# Tuning a minibinder against a short subunit dehydrogenase

The target is a short subunit dehydrogenase from Hyphomicrobiales.

Target sequence: MIKDKVIIITGASSGIGEATAKQLASKGGKVVLGARRIDKLKQISEDIVAAGGQAVYQELDVTNPAHSKAIAALAQESFGRVDAIFLMPASCRHRRFRPLR

Starting binder sequence: EPLPYYFLIIDENGNLLFVKVKSAEEAIEKLIYFLENFDKLKKKRAKKKKYKYYYSDEEEEEDFDNPLFKEIAKLL

In silico complex, binder last:
Amino acid sequence: MIKDKVIIITGASSGIGEATAKQLASKGGKVVLGARRIDKLKQISEDIVAAGGQAVYQELDVTNPAHSKAIAALAQESFGRVDAIFLMPASCRHRRFRPLR
Amino acid sequence: EPLPYYFLIIDENGNLLFVKVKSAEEAIEKLIYFLENFDKLKKKRAKKKKYKYYYSDEEEEEDFDNPLFKEIAKLL
Repeated sequence: MIKDKVIIITGASSGIGEATAKQLASKGGKVVLGARRIDKLKQISEDIVAAGGQAVYQELDVTNPAHSKAIAALAQESFGRVDAIFLMPASCRHRRFRPLR
Repeated sequence: EPLPYYFLIIDENGNLLFVKVKSAEEAIEKLIYFLENFDKLKKKRAKKKKYKYYYSDEEEEEDFDNPLFKEIAKLL
């Protein structure tokens, strides 16, 4: 059961990120939404709260370390913990940024 | 080709489990499963590398140059 678990979701304005956030929140999860499109995040957050869930949101450009620091701080300030981080493919372009040995 | 999704699960002792998933529905099911069972998986970690190092044999699997991962690791 994920009730009261805190999940940071990157790329949360994507279709899959939105679906993941809404499903986790519907099961009692506390979601922290990060993406570049803050207008989309606001709408998604409002939908979750209207359905009885818990969400906070913040602009997150994953290439900007200050944004990563801020959203980690938001999760800690809002919910007091972080239990998981969900990483979207579009947020990392992992094929181009995958470390090579 | 389909791009994978990743999640990182953090237990109360700061132990990490890195998980790769292929769809949002699979992500939710696996996230719930691992959040509820991470302690059991860690205690059995030597038994099955796919539980401890799901799709990877390294826990710090090169953080993937992801600043969010680094900031969360500092909280641990």

All structures and binding effects here are model predictions, and experiments might show otherwise.

## L31F

L31, in the binder's first helix, touches target I7 and L24. Is predicted binding increased, decreased or unchanged by the substitution L31F?

Result: Increased. F31 keeps both contacts and also reaches target A84, I85 and F86. The larger ring probably fills hydrophobic space that leucine leaves open. This candidate becomes the parent, the design on which further substitutions are made and judged.

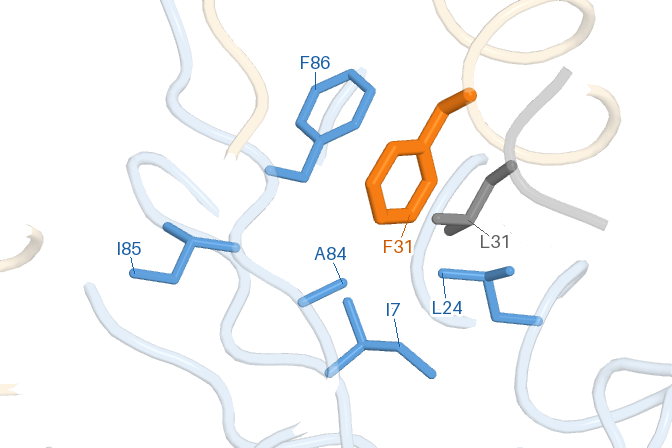
L31F beside target I7, L24, A84, I85 and F86, with the old side chain gray, the new one orange and target residues blue. The close-ups each come from a single predicted structure, whose polar contacts are dashed; a bond that most other predictions lack is treated as absent in the text.

## A24S and F31M

In the same helix, binder A24 grazes target I16, while F31 lies against target I7, L24 and A84 through F86. What do A24S and F31M together do to predicted affinity?

Result: Affinity decreases. S24 sits more firmly against target I16, but M31 retains only L24 and F86. A flexible methionine may cover this patch less well than a ring, though the serine could also contribute.

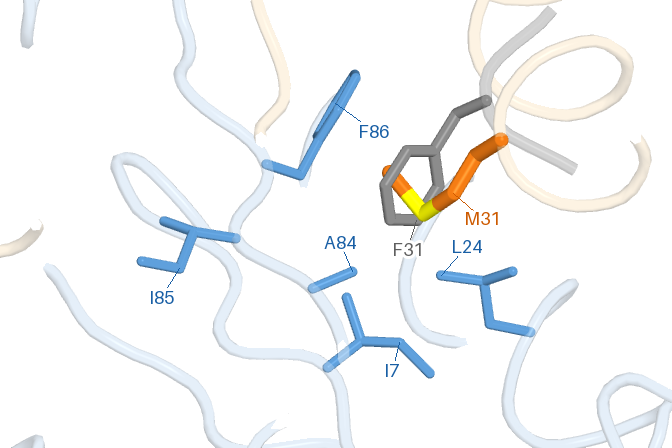
F31M with target I7, L24, A84, I85 and F86.

## L68Q

L68, in the binder's second helix, nestles among target I8, S68 and I85. Is predicted binding preserved in the L68Q candidate?

Result: No, it is greatly reduced, and no reliable bound arrangement emerges. Burying a polar amide beside two isoleucines is likely to be costly.

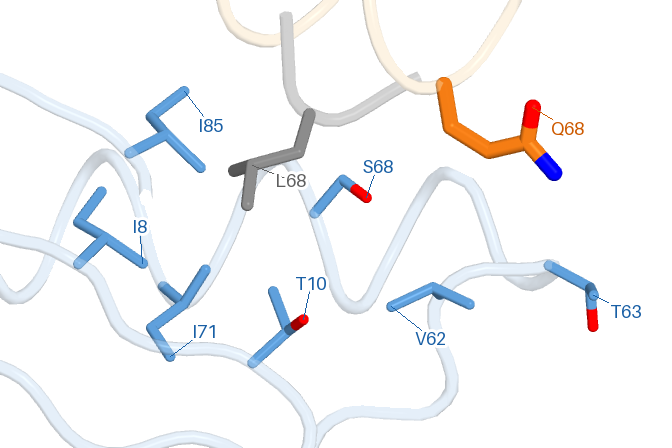
L68Q, laid onto the parent's pose, with target residues including I8, S68 and I85.

## L68V

Valine offers a smaller hydrocarbon in place of the leucine that meets target I8, S68 and I85. How would L68V change the binder's modelled engagement with the target?

Result: It weakens engagement sharply. The binder shifts, and V68 touches target T10, L60 and S68, losing both isoleucines. Hydrophobicity alone seems insufficient here without leucine's reach and shape.

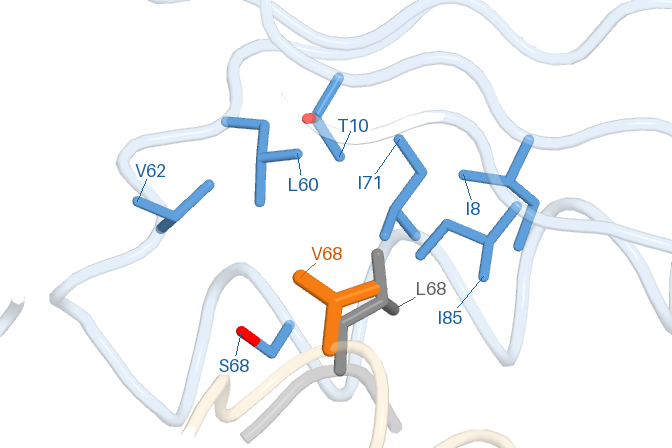
L68V with target I8, T10, L60, S68 and I85.

## I72L

One helical turn along, binder I72 contacts target I8, A72, V82 and I85. Is the I72L candidate predicted to bind less or more avidly than the parent?

Result: Far less avidly. L72 keeps only target V82 and I85, and binder F31 loses I85. The two side chains are isomers, so shape is the likely issue: leucine branches one carbon farther from the backbone.

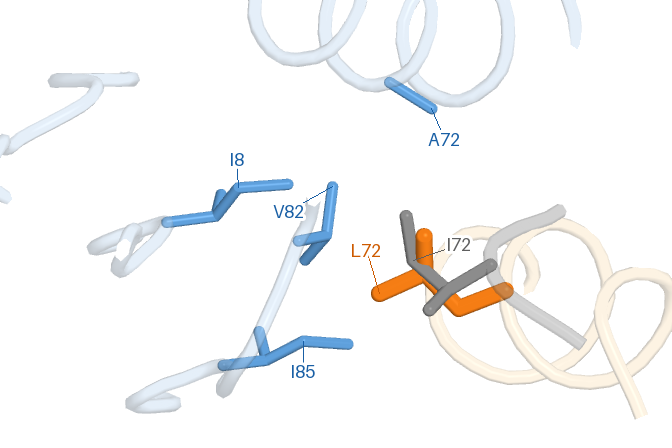
I72L with target I8, A72, V82 and I85.

## L3I

L3, in a loop at the binder's N-terminus, rests on target P89. Does L3I increase predicted binding, decrease it or leave it unchanged?

Result: Essentially unchanged, so the parent stays. I3 touches the same proline, and a loop at the interface edge can probably accommodate either shape.

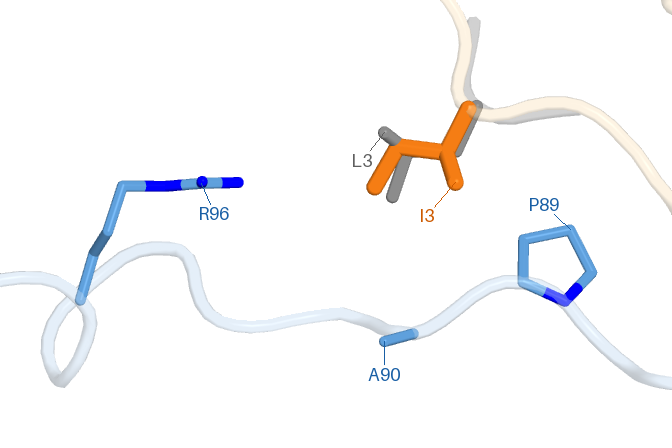
L3I with target P89, A90 and R96.

## I9A and P67A

Binder strand residue I9 brushes target D83 and A84, and P67 in the second helix brushes target V62, P65 and S68. How does predicted affinity respond to I9A with P67A?

Result: Affinity decreases. A9 has no lasting contact and A67 leans on target P65. The binder shifts, with its L3 and Y5 leaving target P89. Either original residue might help hold the binder's shape, but the pair cannot tell us which.

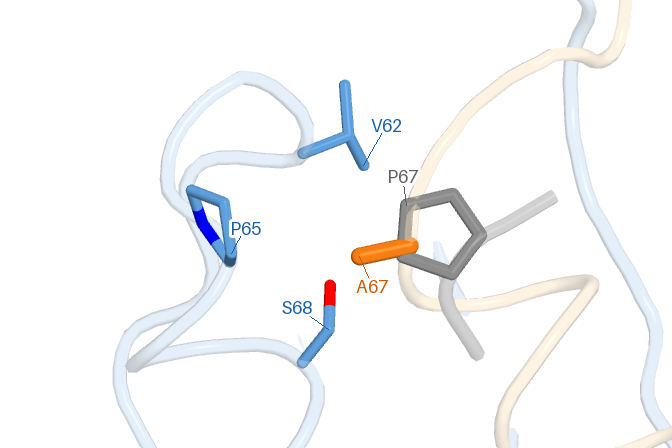
P67A with target V62, P65 and S68.

## I10V and L68V

Binder strand residue I10 touches target V82 and D83, forming a backbone hydrogen bond with the latter, while L68 meets target I8, S68 and I85. Is predicted binding preserved with I10V and L68V?

Result: No, it is greatly reduced. The binder moves, V10 loses steady contact, and V68 again meets target T10, L60 and S68. L68V causes a large drop by itself, so this says little about valine at position 10.

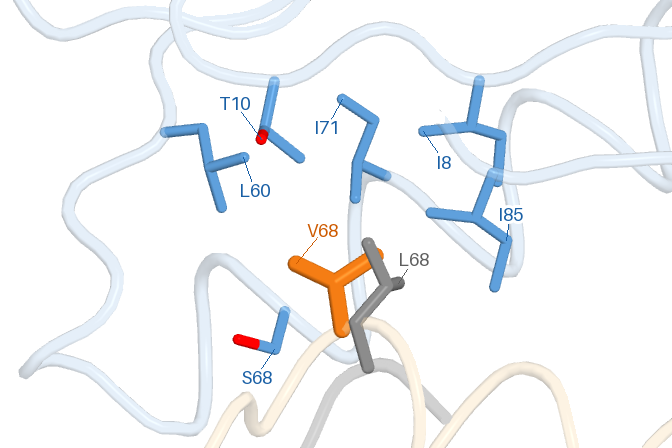
L68V with target I8, T10, L60, S68 and I85.

## L75I

Near the end of the binder's second helix, L75 touches target Q76. How would L75I alter modelled engagement?

Result: It leaves engagement about the same. I75 keeps that contact, which probably demands no precise fit.

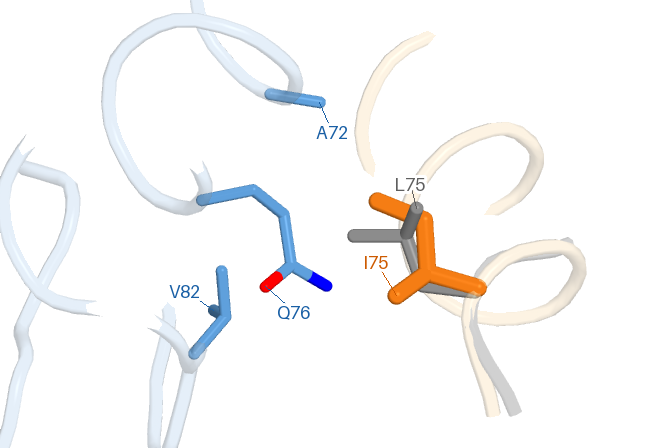
L75I with target A72, Q76 and V82.

## I9L

Binder I9 makes only glancing contact with target D83 and A84. Would you expect the I9L candidate to bind less or more avidly than the parent?

Result: About equally avidly, by prediction. L9 skims the same residues, suggesting that the target senses little of this side chain's shape.

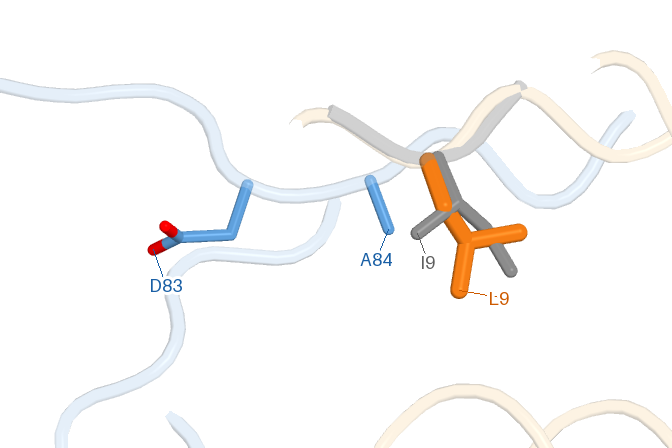
I9L with target D83 and A84.

## E71V

E71, in the binder's second helix, lies against target S68 and K69. Is predicted binding increased, decreased or unchanged by E71V?

Result: Essentially unchanged. V71 keeps both contacts, although binder I72 loses target I8. Despite the neighboring lysine, the negative charge appears to add little.

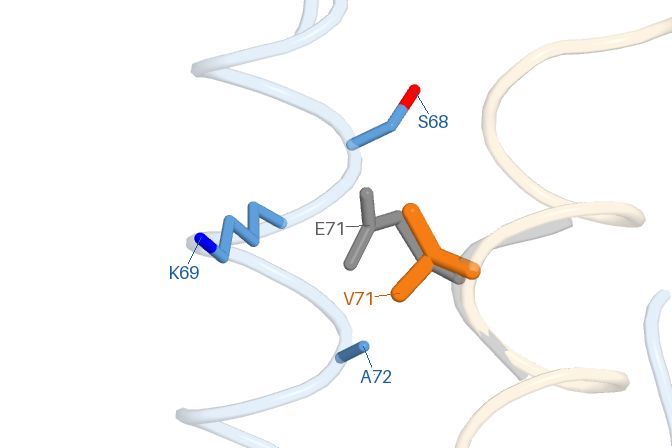
E71V with target S68, K69 and A72.

## L3D

Aspartate puts a charge where binder L3 meets target P89. What is the effect of L3D on predicted affinity?

Result: No discernible effect. D3 still touches the proline, and this loop position is probably exposed enough to keep a charge hydrated.

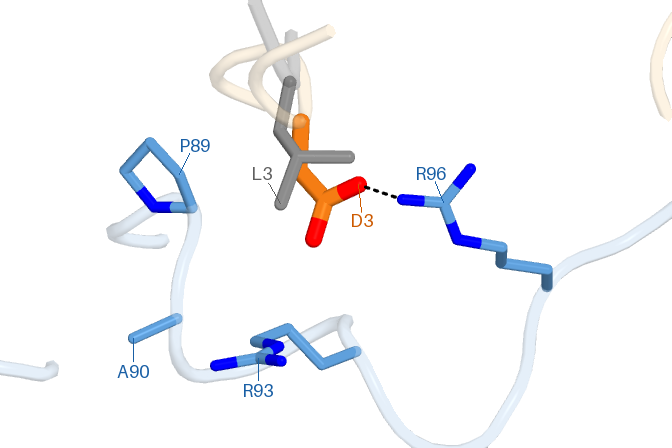
L3D with target P89, A90, R93 and R96.

## P4V and L8V

Binder loop residue P4 grazes target P89. In the binder's strand, L8 both presses against target I85 and forms a backbone hydrogen bond with it. Is predicted binding preserved with P4V and L8V?

Result: No, it is reduced. V4 still grazes the proline and V8 keeps the hydrogen bond, but binder residues 8, 31 and 69 all lose their packing against target I85. Shortening residue 8 plausibly loosens this cluster, though neither substitution is tested alone.

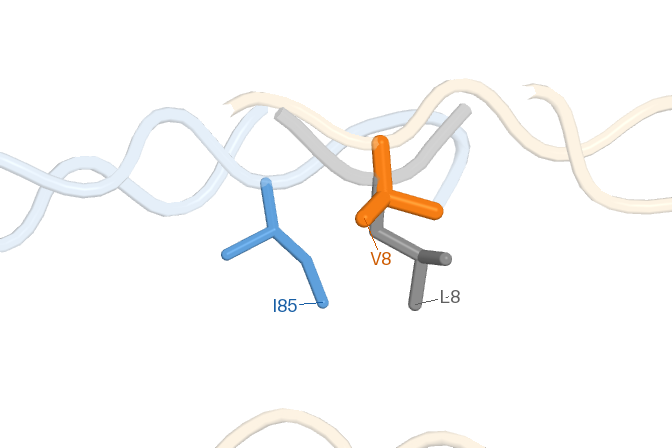
L8V with target I85.

## L3I and P4Y

Binder L3 rests on target P89, and its neighbor P4 only skims it. How would L3I with P4Y change modelled engagement?

Result: It leaves engagement about the same. Both new residues relate to the proline as before, while binder F64 loses target L87. Even a bulky tyrosine seems to find little to grip here.

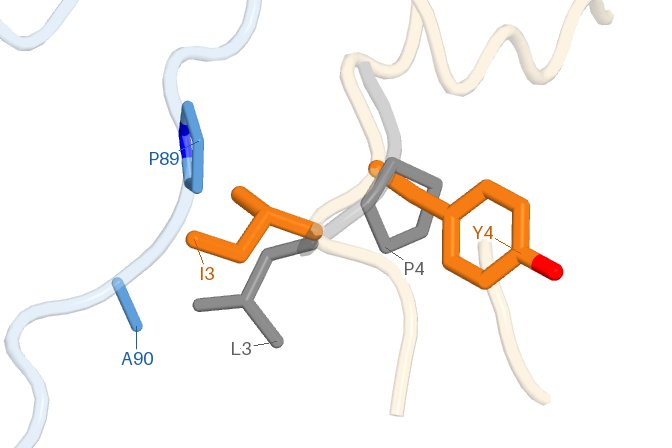
L3I and P4Y with target P89 and A90.

## E36Q and L75N

E36, in the binder's first helix, touches target M1 and I2, while binder L75 touches target Q76. With E36Q and L75N, is the candidate predicted to bind less or more avidly than the parent?

Result: About equally avidly. Q36 keeps both contacts. N75 has no steady partner, and binder F31 and E71 lose target I85 and S68, respectively. Neither the charge at 36 nor the hydrocarbon at 75 appears essential.

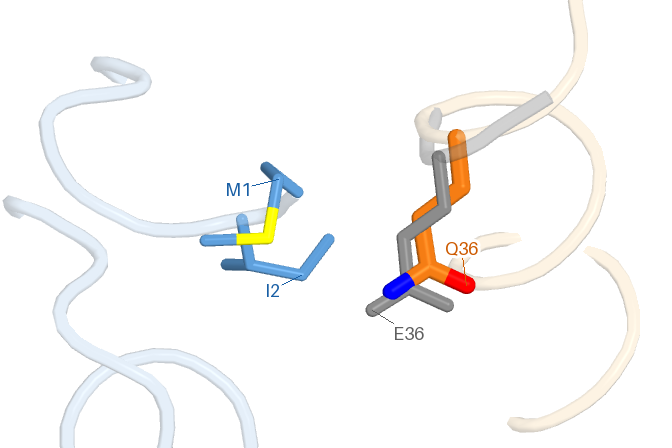
E36Q with target M1 and I2.

## Y5F and I72V

Binder strand residue Y5 contacts target I16, F86, M88 and P89, and binder I72 contacts target I8, A72, V82 and I85. Do Y5F and I72V increase predicted binding, decrease it or leave it unchanged?

Result: Greatly decreased. The binder shifts, with F5 retaining only target I16 and M88, and V72 only V82 and I85. Trimming two separate contact points may let the binder slip, but the loss cannot be assigned to either one.

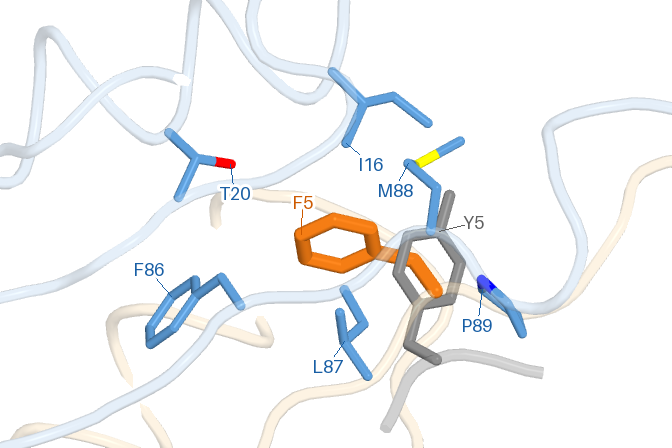
Y5F with target I16, T20, F86, L87, M88 and P89.

## Y5F and Y6L

Binder Y5 touches target I16, F86, M88 and P89. Next along the strand, Y6 lies against target L87 and shares a backbone hydrogen bond with it. What do Y5F and Y6L do to predicted affinity?

Result: Affinity increases, and this candidate becomes the parent. F5 and L6 keep all those interactions, while binder L3 loses target P89 and binder F64 and N66 lose target L87. The contacts do not explain the gain, but Y5F is evidently compatible with a better design.

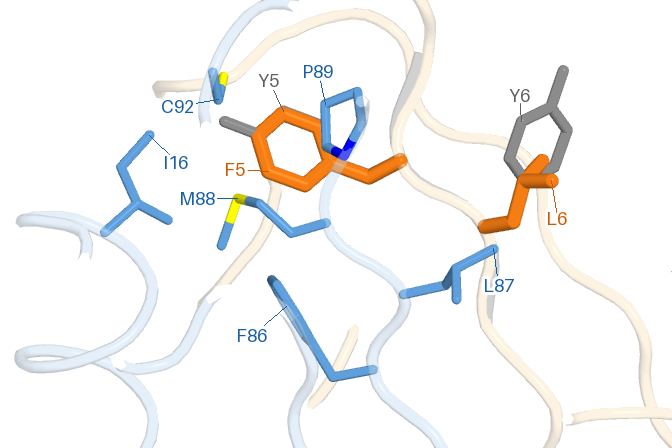
Y5F and Y6L with target I16, F86, L87, M88, P89 and C92.

## F5Y and F31D

Binder F5 covers target I16, F86, M88 and P89, and binder F31 covers target I7, L24 and A84 through F86. Is predicted binding preserved with F5Y and F31D?

Result: No, it is greatly reduced, with no trustworthy placement on the target. Earlier parents accommodate tyrosine at 5, so the likelier cause is aspartate's charge in the hydrophobic patch around 31, though it is not tested alone.

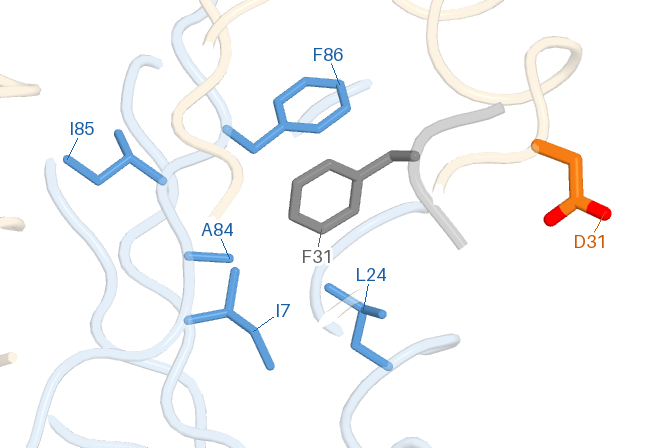
F31D, laid onto the parent's pose, with target I7, L24, A84, I85 and F86.

## I28V and I72V

I28, in the binder's first helix, touches target I16, A19 and T20, while binder I72 touches target I8, A72, V82 and I85. How would I28V with I72V change modelled engagement?

Result: It strengthens engagement, and both substitutions are kept. V28 touches only target T20, and V72 only V82 and I85, so added contact is not the explanation. Valine shares isoleucine's branching next to the backbone, which may suit position 72. Yet I72V also appears in a much poorer candidate, so its effect probably depends on the surrounding sequence.

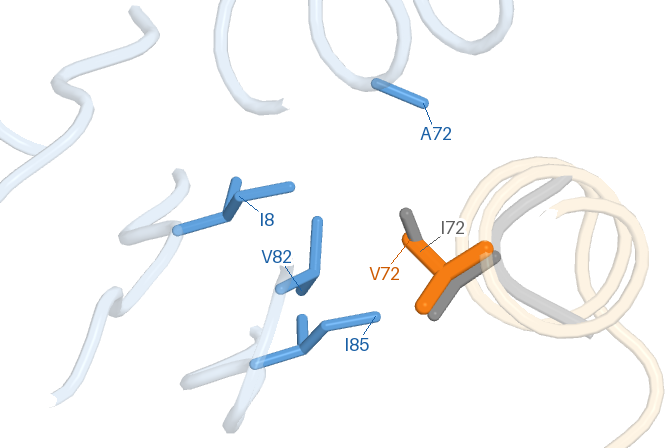
I72V with target I8, A72, V82 and I85.

## What the target wants

The best design carries Y5F, Y6L, I28V, L31F and I72V. It has a confidently modelled interface and is predicted to bind far better than the starting binder.

Final binder sequence: EPLPFLFLIIDENGNLLFVKVKSAEEAVEKFIYFLENFDKLKKKRAKKKKYKYYYSDEEEEEDFDNPLFKEVAKLL

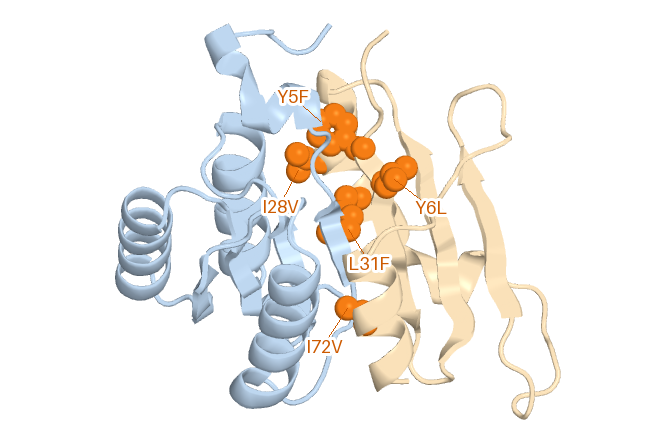
The final complex, with the target pale blue, the binder pale orange and side chains that differ from the start as orange spheres.

The predictions favor a binder strand that pairs with the target's own, through backbone hydrogen bonds from binder L6, L8 and I10 to target L87, I85 and D83. Hydrophobic side chains surround this pairing. An aromatic ring at binder position 5 covers target I16, F86, M88 and P89, and binder L8 and F69 lie against target I85.

In the binder's helices, the predictions favor phenylalanine at 31, spanning target I7, L24 and A84 through F86, and leucine at 68, reaching target I8 and I85. Position 72, against target V82 and I85, suits isoleucine or, in the final sequence alongside V28, valine. Binder positions 3, 36, 71 and 75 tolerate changes in charge or polarity, with no predicted gain.

The predictions argue against glutamine or valine at 68 and leucine at 72. With less certainty, since these come from paired substitutions, they also discourage methionine or aspartate at 31, a shorter side chain at 8, and alanines at 9 and 67 together.